Minibinder variants against ribosomal RNA small subunit methyltransferase E

The target was ribosomal RNA small subunit methyltransferase E from Bacillota.

Target sequence: MRKIFTDFPIGGTFELSADDAHHVLVVLRHTVGDMIQVTDCTGATYECLITRMAGHSAFLTPTHKISEKKHTNGTVILAAGILKSDKFDWVIQKATELGVGTIVPVQMEHCVVKLNDARRKGRQERWQRLAMEAAKQCGRDDVPRIETVTDFSSLVEAYSHVRFVIPYEQETTPLTSVCSEIRTGDVLLCIGPEGGFARDTEIDYAEKNVSWCRTVSLGPRILRAETASLAALSIIMYERGFM

Starting binder: RREFDWEALRRMSKEERAELFEEAISEIAAENGGRISLEDFYYVANNVFFYEFIDSDSGFFSAMDEIEDAFEEAGGDAERFLRRSRELEARYRR

The two are predicted to dock like this:
């Protein structure tokens, strides 16, 4: 079932987007007086009454809060080196489907794609929209936050207290060997771009400056970056009981 | 700002979306002395070509990196940008 989200906190009567109004009124055939559930940008879900219809528009009034998202088990953060557009868009979509909480796009030394400051805002807006549509289509109660593009050193500064898991193709320690240490709490999965990580400015830097950092293997074959993101995230989500 | 009809976009062919992209860019440029900002470029591109990704279409949308380059090279001149954009589109429409 497609979920309905707002990109604003629900506080009073509001109008559905044209796309959501079509789904509610035409596909699901709801009318004035029907109740539907809407989740806002804060993760709160409300029972909402359809109070008015005008043409293809629907207006909803919240009647009571049903639930609030609670972060009792911590969040999974995907910090991923920026890929070519279609591949990175794919990662955004699939990570959303797998239940990721936050995605941090990272401009890394060996990224093939280089985003200057001017482009970063437009790309972030696109990725956030892709995450919202993916969340709606897969039935999530929330939309993952897509952070602004950052560089690797800033990523480490911002998240130095979070547990870093870094699949690194030169590593032999399997990801499964650290899973017991990341079943709860915030965890950051860091995936390199097509060109891999820079050893000294990225791997060594993270190991020196992050309080809990583990480099791991995803097996004996070299995985494409988008494959590594999906595989590692799936394993982590499974081990945390989110799958 | 021009609003986009999501139901109509979902039903459009690749050719129709490319035409809509050019039309939307030209409309903004007409109101701004032949120029288009980076913000307006992303607004139009992100709306018009959103469904090419959803449908796993590798056509014009997969050239976004090159279209961004073309936009920067045009320096905000919409006609110069659209000329380059048409060349890129032709390469990716197979």
């Amino acid at each position: 079932m497609r979920k309905i989200f707002t990109d604003f906190p629900i506080g009073g009567t509001f109008e559905l987007s044209a796309d959501d109004a079509h789904h509610v009124l035409v596909v699901l055939r709801h009318t004035v007086g029907d109740m539907i559930q809407v989740t806002d940008c804060t993760g709160a879900t409300y029972e909402c009454l359809i109070t008015r219809m005008a043409g293809h528009s629907a207006f909803l009034t919240p009647t009571h809060k049903i639930s609030e998202k609670k972060h009792t088990n911590g969040t999974v953060i995907l910090a991923a080196g920026i890929l070519k557009s279609d591949k990175f868009d794919w990662v955004i979509q699939k990570a959303t489907e797998l239940g990721v909480g936050t995605i941090v796009p990272v401009q890394m030394e060996h990224c093939v794609v280089k985003l200057n400051d001017a482009r970063r805002k437009g790309r972030q807006e696109r990725w956030q929209r892709l995450a919202m549509e993916a969340a709606k289509q897969c039935g999530r109660d929330d939309v993952p936050r897509i952070e602004t593009v950052t560089d690797f050193s800033s990523l480490v500064e911002a998240y130095s207290h979070v547990r870093f898991v870094i699949p690194y193709e030169q590593e032999t320690t399997p990801l499964t060997s650290v899973c017991s240490e990341i079943r709860t709490g915030d965890v950051l999965l860091c995936i390199g771009p097509e060109g891999g990580f820079a050893r000294d400015t990225e791997i060594d830097y993270a190991e020196k400056n992050v309080s809990w950092c583990r480099t791991v293997s995803l097996g004996p074959r070299i995985l494409r970056a988008e494959t590594a993101s999906l595989a590692a995230l799936s394993i982590i989500m499974y081990e945390r009981g989110f799958m | 700002r021009r609003e986009f009809d999501w139901e109509a976009l979902r039903r459009m062919s690749k050719e129709e979306r490319a035409e809509l992209f050019e039309e939307a860019i030209s409309e903004i440029a007409a109101e701004n002395g032949g120029r288009i900002s980076l913000e307006d470029f992303y607004y139009v591109a992100n709306n018009v070509f959103f469904y090419e990704f959803i449908d796993s279409d590798s056509g014009f949308f997969s050239a976004m990196d090159e279209i961004e380059d073309a936009f920067e090279e045009a320096g905000g001149d919409a006609e110069r940008f659209l000329r380059r954009s048409r060349e890129l589109e032709a390469r990716y429409r197979r």

All structures and binding effects described here were computed predictions, and none was measured.

The first mutant had aspartate in place of Trp6 and leucine in place of Ile54, and it ranked higher than the starting binder. In helix 1, Trp6 had rested against target Arg129; aspartate formed a salt bridge with it, despite lying near the target's like-charged Asp19. In helix 3, Leu54 kept isoleucine's contact with target Glu133 and also reached Leu130. Binder Phe61 gained packing against target Ser85, Asp86 and Asp89. Either swap could have supplied the benefit, and both entered the parent sequence.

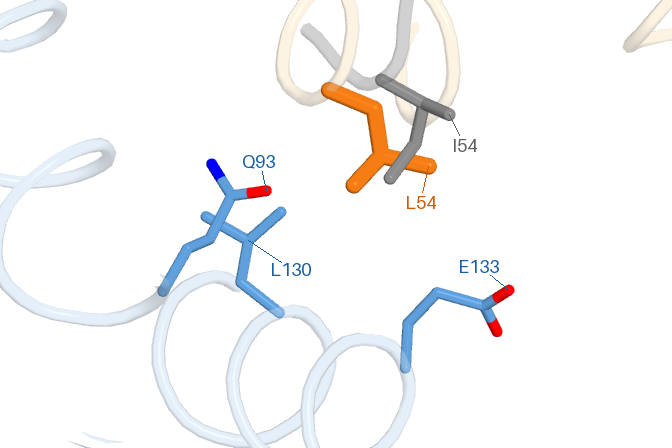
Leucine (orange) in place of Ile54 (gray), with target Gln93, Leu130 and Glu133 in blue. Dashes in these pictures mark polar contacts in a single prediction; the text goes by what most predictions agree on, which may be fewer bonds.

With lysine in place of Phe61 and tryptophan in place of Glu68, the binder scored far below the parent sequence. In helix 4, Phe61 had covered target Ser85, Asp86 and Asp89, while Glu68 had paired with target Arg123. The mutant could not be placed reliably, so lost aromatic packing and charge pairing were only plausible causes.

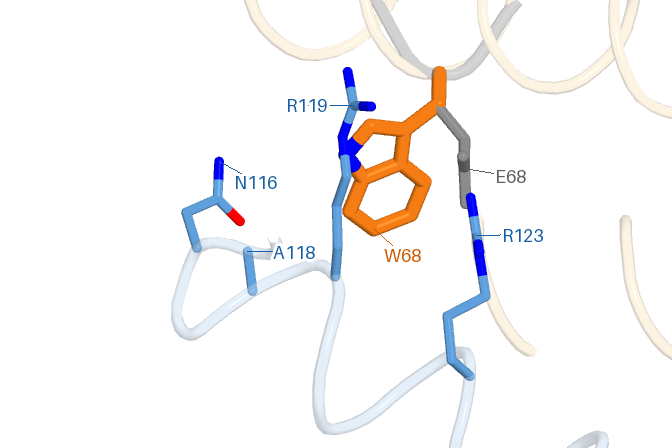
Tryptophan in place of Glu68, overlaid on the parent's pose, with target Asn116, Ala118, Arg119 and Arg123.

Aspartate in place of Glu72 left the ranking about level. The shorter acid in helix 4 lost a hydrogen bond to target Asn116 but kept the salt bridge to Arg119, suggesting that charge mattered more than reach. The swap was not kept.

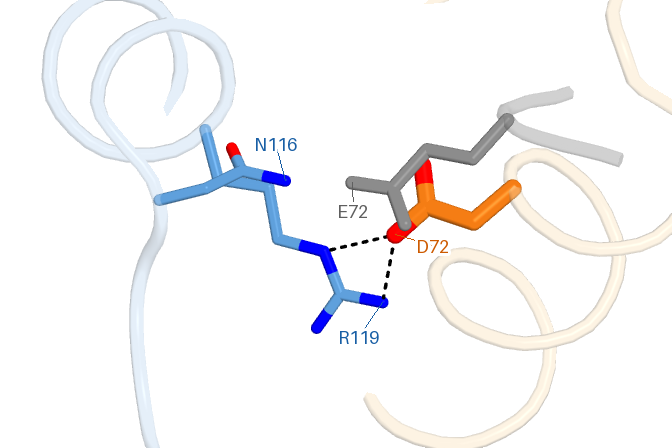
Aspartate in place of Glu72, beside target Asn116 and Arg119.

Aspartate in place of Tyr42, together with histidine in place of Leu54, weakened the modelled interaction. The tyrosine ring in helix 3 had lain against target Arg119 and Gly122, whereas aspartate only grazed Gly122. His54 made no lasting contact where leucine had met target Leu130 and Glu133. Both swaps removed packing, so either might have been responsible.

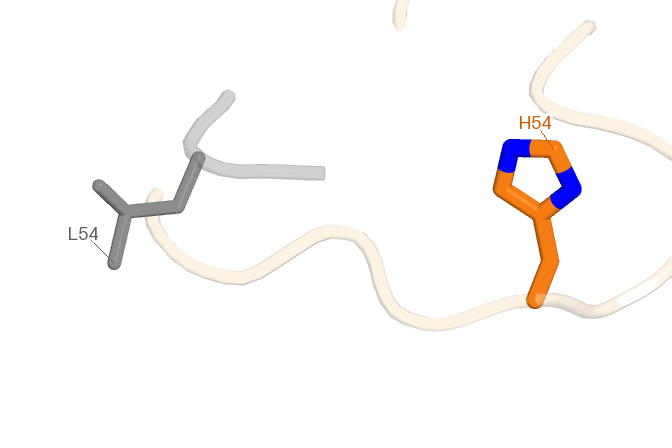
Histidine in place of Leu54, with the parent binder overlaid on the mutant's pose.

A mutant with alanine in place of Leu38 ranked far higher than the parent sequence. Leucine, in helix 3, had packed against target Ala118, which alanine hardly reached. No new contact explained the gain, though a smaller side chain may have relieved crowding. Ala38 joined Asp6 and Leu54 in the parent sequence.

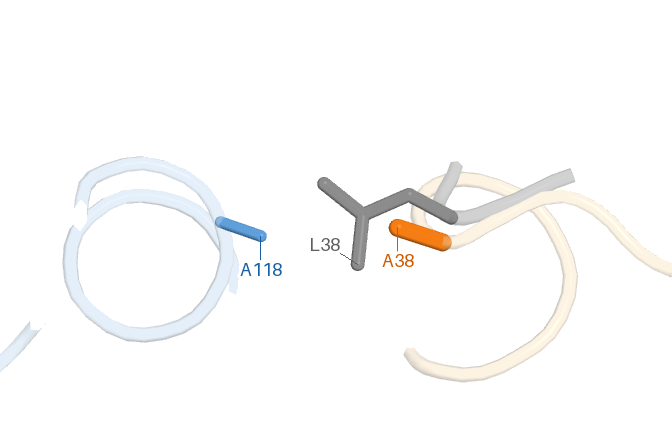
Alanine in place of Leu38, opposite target Ala118.

Alanine in place of Asp6 and isoleucine in place of Leu54 were together predicted to be harmful. Ala6 gave up the salt bridge to target Arg129, and Ile54 touched target Glu133 but no longer Leu130. Isoleucine branches closer to the backbone, which may have limited its reach, but the two effects were not separated.

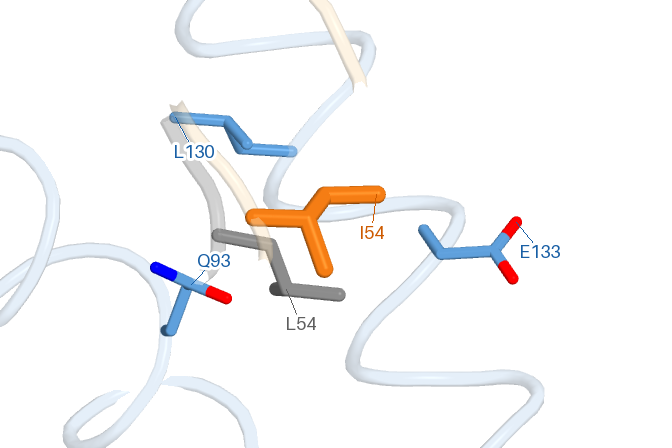
Isoleucine in place of Leu54, near target Gln93, Leu130 and Glu133.

Aspartate in place of Glu7 was predicted to be harmless. This helix 1 residue traded packing against target His22 and Val27 for a hydrogen bond to His22, apparently an even exchange. The parent sequence kept Glu7.

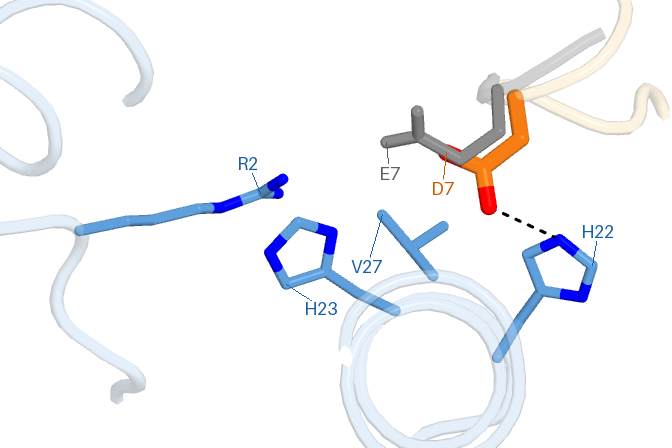
Aspartate in place of Glu7, with target Arg2, His22, His23 and Val27.

Aspartate in place of Glu72, now alongside Ala38, again scored about level with the parent sequence. This time it preserved both the hydrogen bond to target Asn116 and the salt bridge to Arg119. Either acid seemed to serve, and Glu72 stayed.

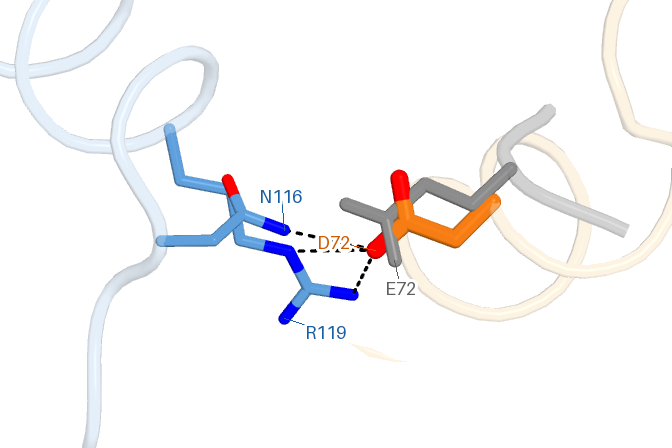
Aspartate in place of Glu72, with target Asn116 and Arg119.

Methionine in place of Phe53 and glutamate in place of Leu54 made binding far less likely, by the model. Phe53, in helix 3, had leaned on target Arg126, while methionine lay against Asp89 and Leu130. Glu54 lost leucine's hold on target Leu130 and Glu133. An acid probably suited that hydrophobic and acidic patch poorly, although methionine may have shared the blame.

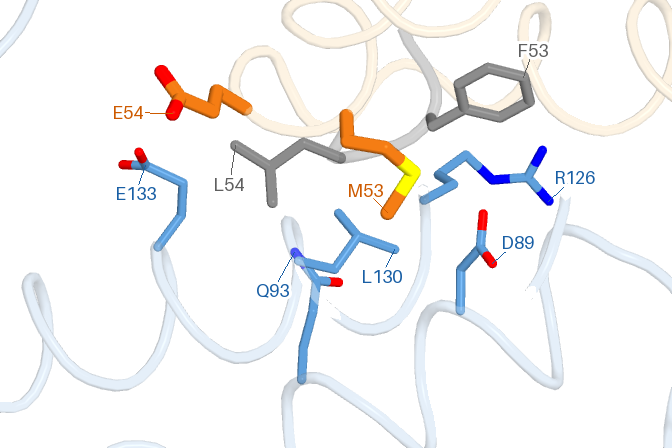
Methionine in place of Phe53 and glutamate in place of Leu54, with target Asp89, Arg126, Leu130 and Glu133.

The mutant carrying glutamine in place of Phe50 and tyrosine in place of Phe53 ranked far lower. From helix 3, Phe50 had spanned target Arg129, Leu130 and Glu133; glutamine merely brushed Arg129. Tyr53 met target Gln93 and Leu130 instead of Arg126, and binder Asp6 lost its salt bridge. Removing the ring at position 50 may have loosened the surrounding interface, though neither swap was tested alone.

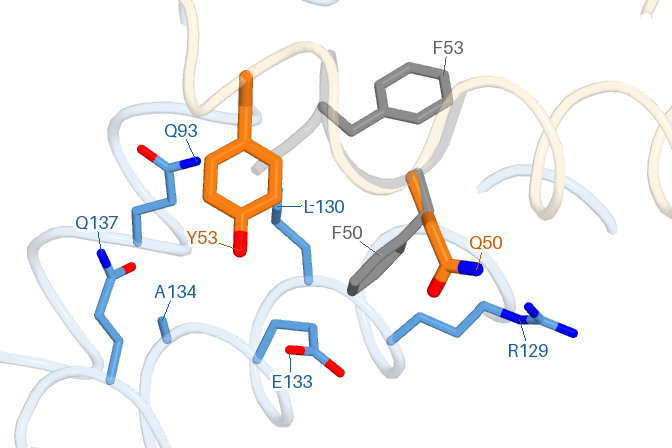
Glutamine in place of Phe50 and tyrosine in place of Phe53, with the parent overlaid on the mutant's pose, near target Gln93, Arg129, Leu130 and Glu133.

With asparagine in place of Ser58 and aspartate in place of Glu68, both in helix 4, the binder scored below the parent sequence. Position 58 lost a marginal contact with target Asp86, while Asp68 kept glutamate's packing against target Arg119 and its bridge to Arg123. These contacts explained little, but binder Phe61 also slipped away from target Ser85 and Asp89.

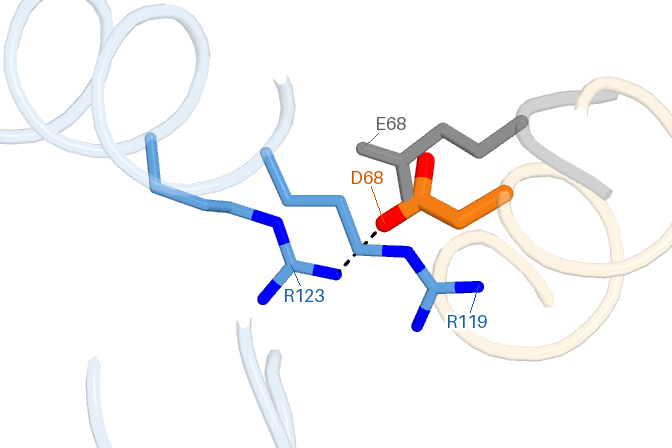
Aspartate in place of Glu68, beside target Arg119 and Arg123.

Prolines in place of Glu7 and Glu68 made the modelled interaction much weaker. Pro7 lost the packing against target His22 and Val27. Pro68 still touched target Arg119 but could not pair with Arg123, and binder Phe61 left its patch. Proline lacks a backbone amide hydrogen, so it may also have distorted the helices.

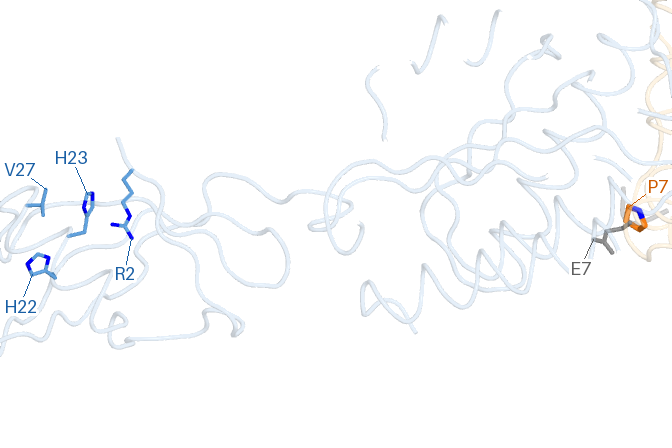
Proline in place of Glu7, with target Arg2, His22, His23 and Val27.

Combining aspartate in place of Glu7 with arginine in place of Glu72 gave a mutant that ranked far lower. Asp7 hydrogen-bonded to target His22, as it had when tolerated alone, which pointed to Arg72. Arginine lost the salt bridge to target Arg119 and scarcely reached Asn116, plausibly because repulsion had replaced attraction.

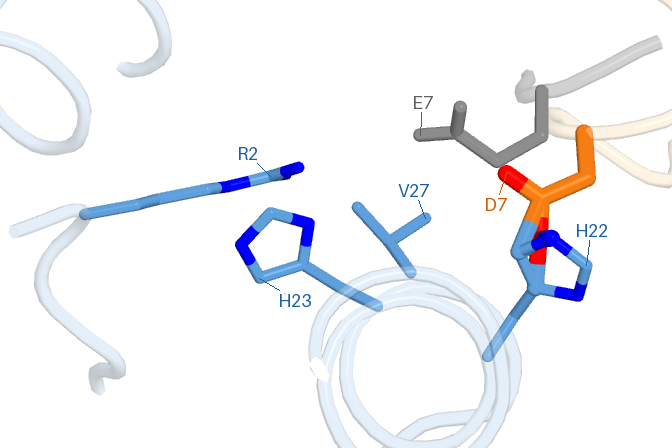
Aspartate in place of Glu7, near target Arg2, His22, His23 and Val27.

Aspartate in place of Arg10 and glycine in place of Ser58 were predicted to be very harmful as a pair. Arg10, in helix 1, had sat near the target's like-charged Arg2, and Ser58 had skimmed target Asp86. Neither replacement made a steady contact, and such small losses did not explain the large drop. Glycine may have destabilized helix 4; packing also shifted at binder Phe53, Leu54 and Phe61.

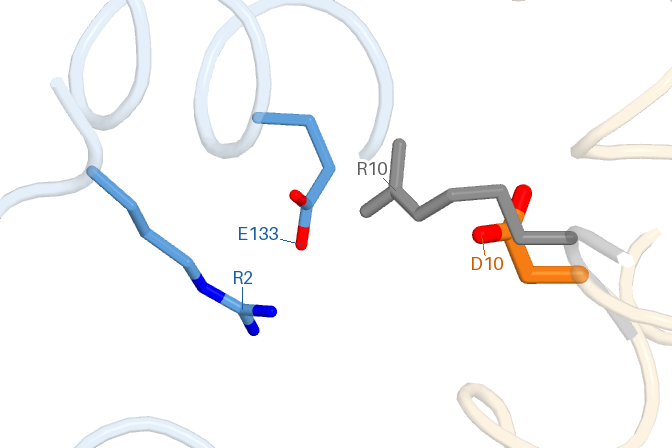
Aspartate in place of Arg10, with target Arg2 and Glu133.

Tryptophan in place of Phe50 scored far below the parent sequence. The larger ring retained target Arg129 and Glu133 but lost Leu130, and binder Phe61 lost target Ser85 and Asp89. This single swap suggested that the site needed a ring of the proper size, since being aromatic was not enough.

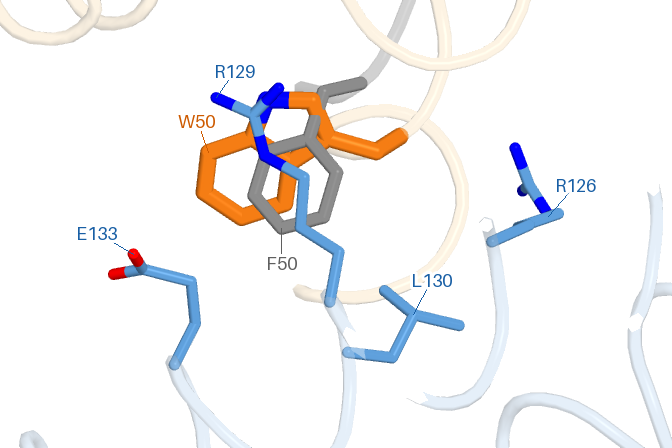
Tryptophan in place of Phe50, among target Arg126, Arg129, Leu130 and Glu133.

A mutant with valine in place of Phe50 and tyrosine in place of Glu68 was much less likely to bind, by the model. Valine reached target Arg129 but seemed too short for Leu130 and Glu133. Tyr68 hydrogen-bonded to target Arg126, abandoning the packing against Arg119 and the salt bridge to Arg123. Both losses could have contributed.

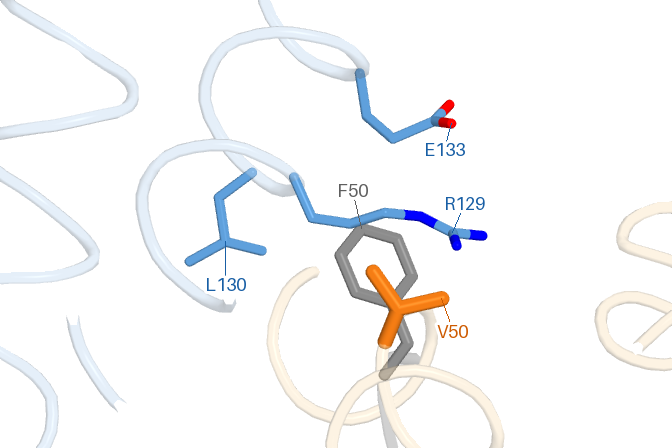
Valine in place of Phe50, with target Arg129, Leu130 and Glu133.

With tryptophan in place of Tyr42 and aspartate in place of Phe53, the modelled interaction weakened sharply. Trp42 kept tyrosine's contacts with target Arg119 and Gly122 and added Arg123. Asp53 found no stable partner, even though the ring it replaced had lain against the target's positive Arg126. Lost packing at 53 or excess bulk at 42 could have been the cause.

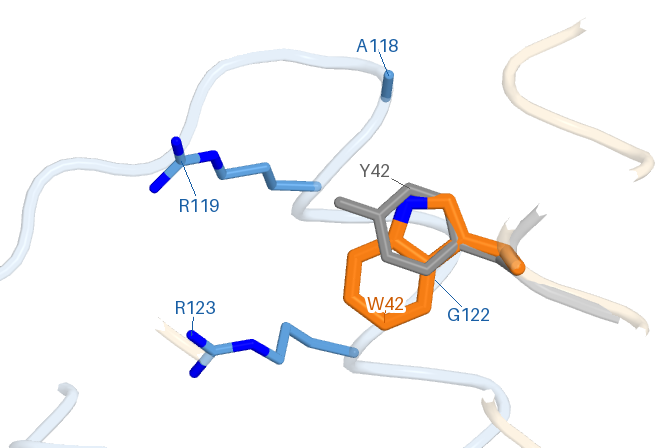
Tryptophan in place of Tyr42, with target Ala118, Arg119, Gly122 and Arg123.

Glutamate in place of Asn46, paired with leucine in place of Phe53, ranked far lower than the parent sequence. Both original helix 3 residues had packed against target Arg126, and Asn46 had hydrogen-bonded to the backbone of target Gly122. Glutamate is longer and lacks asparagine's amide donor, but no dependable bound structure emerged to test that explanation.

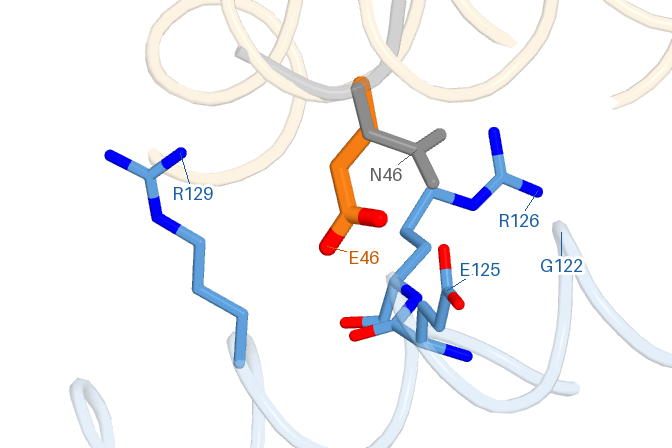
Glutamate in place of Asn46, near target Gly122, Glu125, Arg126 and Arg129.

The best design overall had aspartate in place of Trp6, alanine in place of Leu38 and leucine in place of Ile54. It ranked far higher than the starting binder, and its interface was predicted with confidence.

Final binder: RREFDDEALRRMSKEERAELFEEAISEIAAENGGRISAEDFYYVANNVFFYEFLDSDSGFFSAMDEIEDAFEEAGGDAERFLRRSRELEARYRR

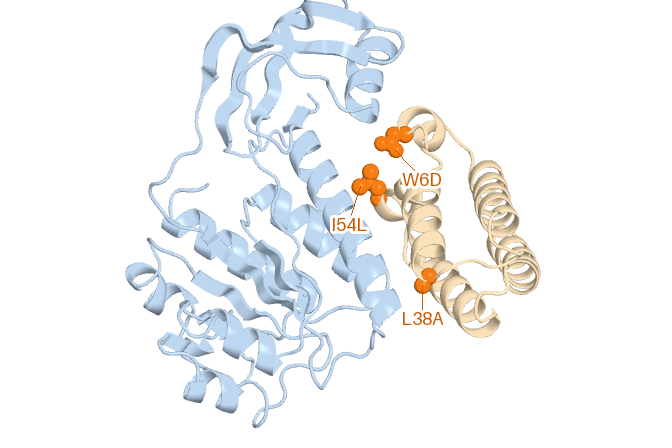
The final complex, with the target pale blue, the binder pale orange and the changed side chains as orange spheres.

The predictions favored a binder with closely fitting hydrophobic side chains, flanked by acids that met the target's arginines. On helix 3, they favored Phe50 and Leu54 against target Leu130 and Glu133, and a small residue at 38 opposite target Ala118. Binder Tyr42, Phe53 and Phe61 supplied further packing, with Asn46 and Asn47 adding hydrogen bonds. The preferred design placed acids at binder position 6 for target Arg129, at 65 and 68 for Arg123, and at 69 and 72 for Arg119. Either acid served at 7 and 72.

Single swaps gave the clearest support to alanine over leucine at 38 and phenylalanine over tryptophan at 50. On the less certain evidence of paired swaps, the predictions disfavored small or polar residues at 50, polar residues at 54, a positive charge at 72, replacing the other interface rings or Glu68, and putting proline or glycine in the contacting helices.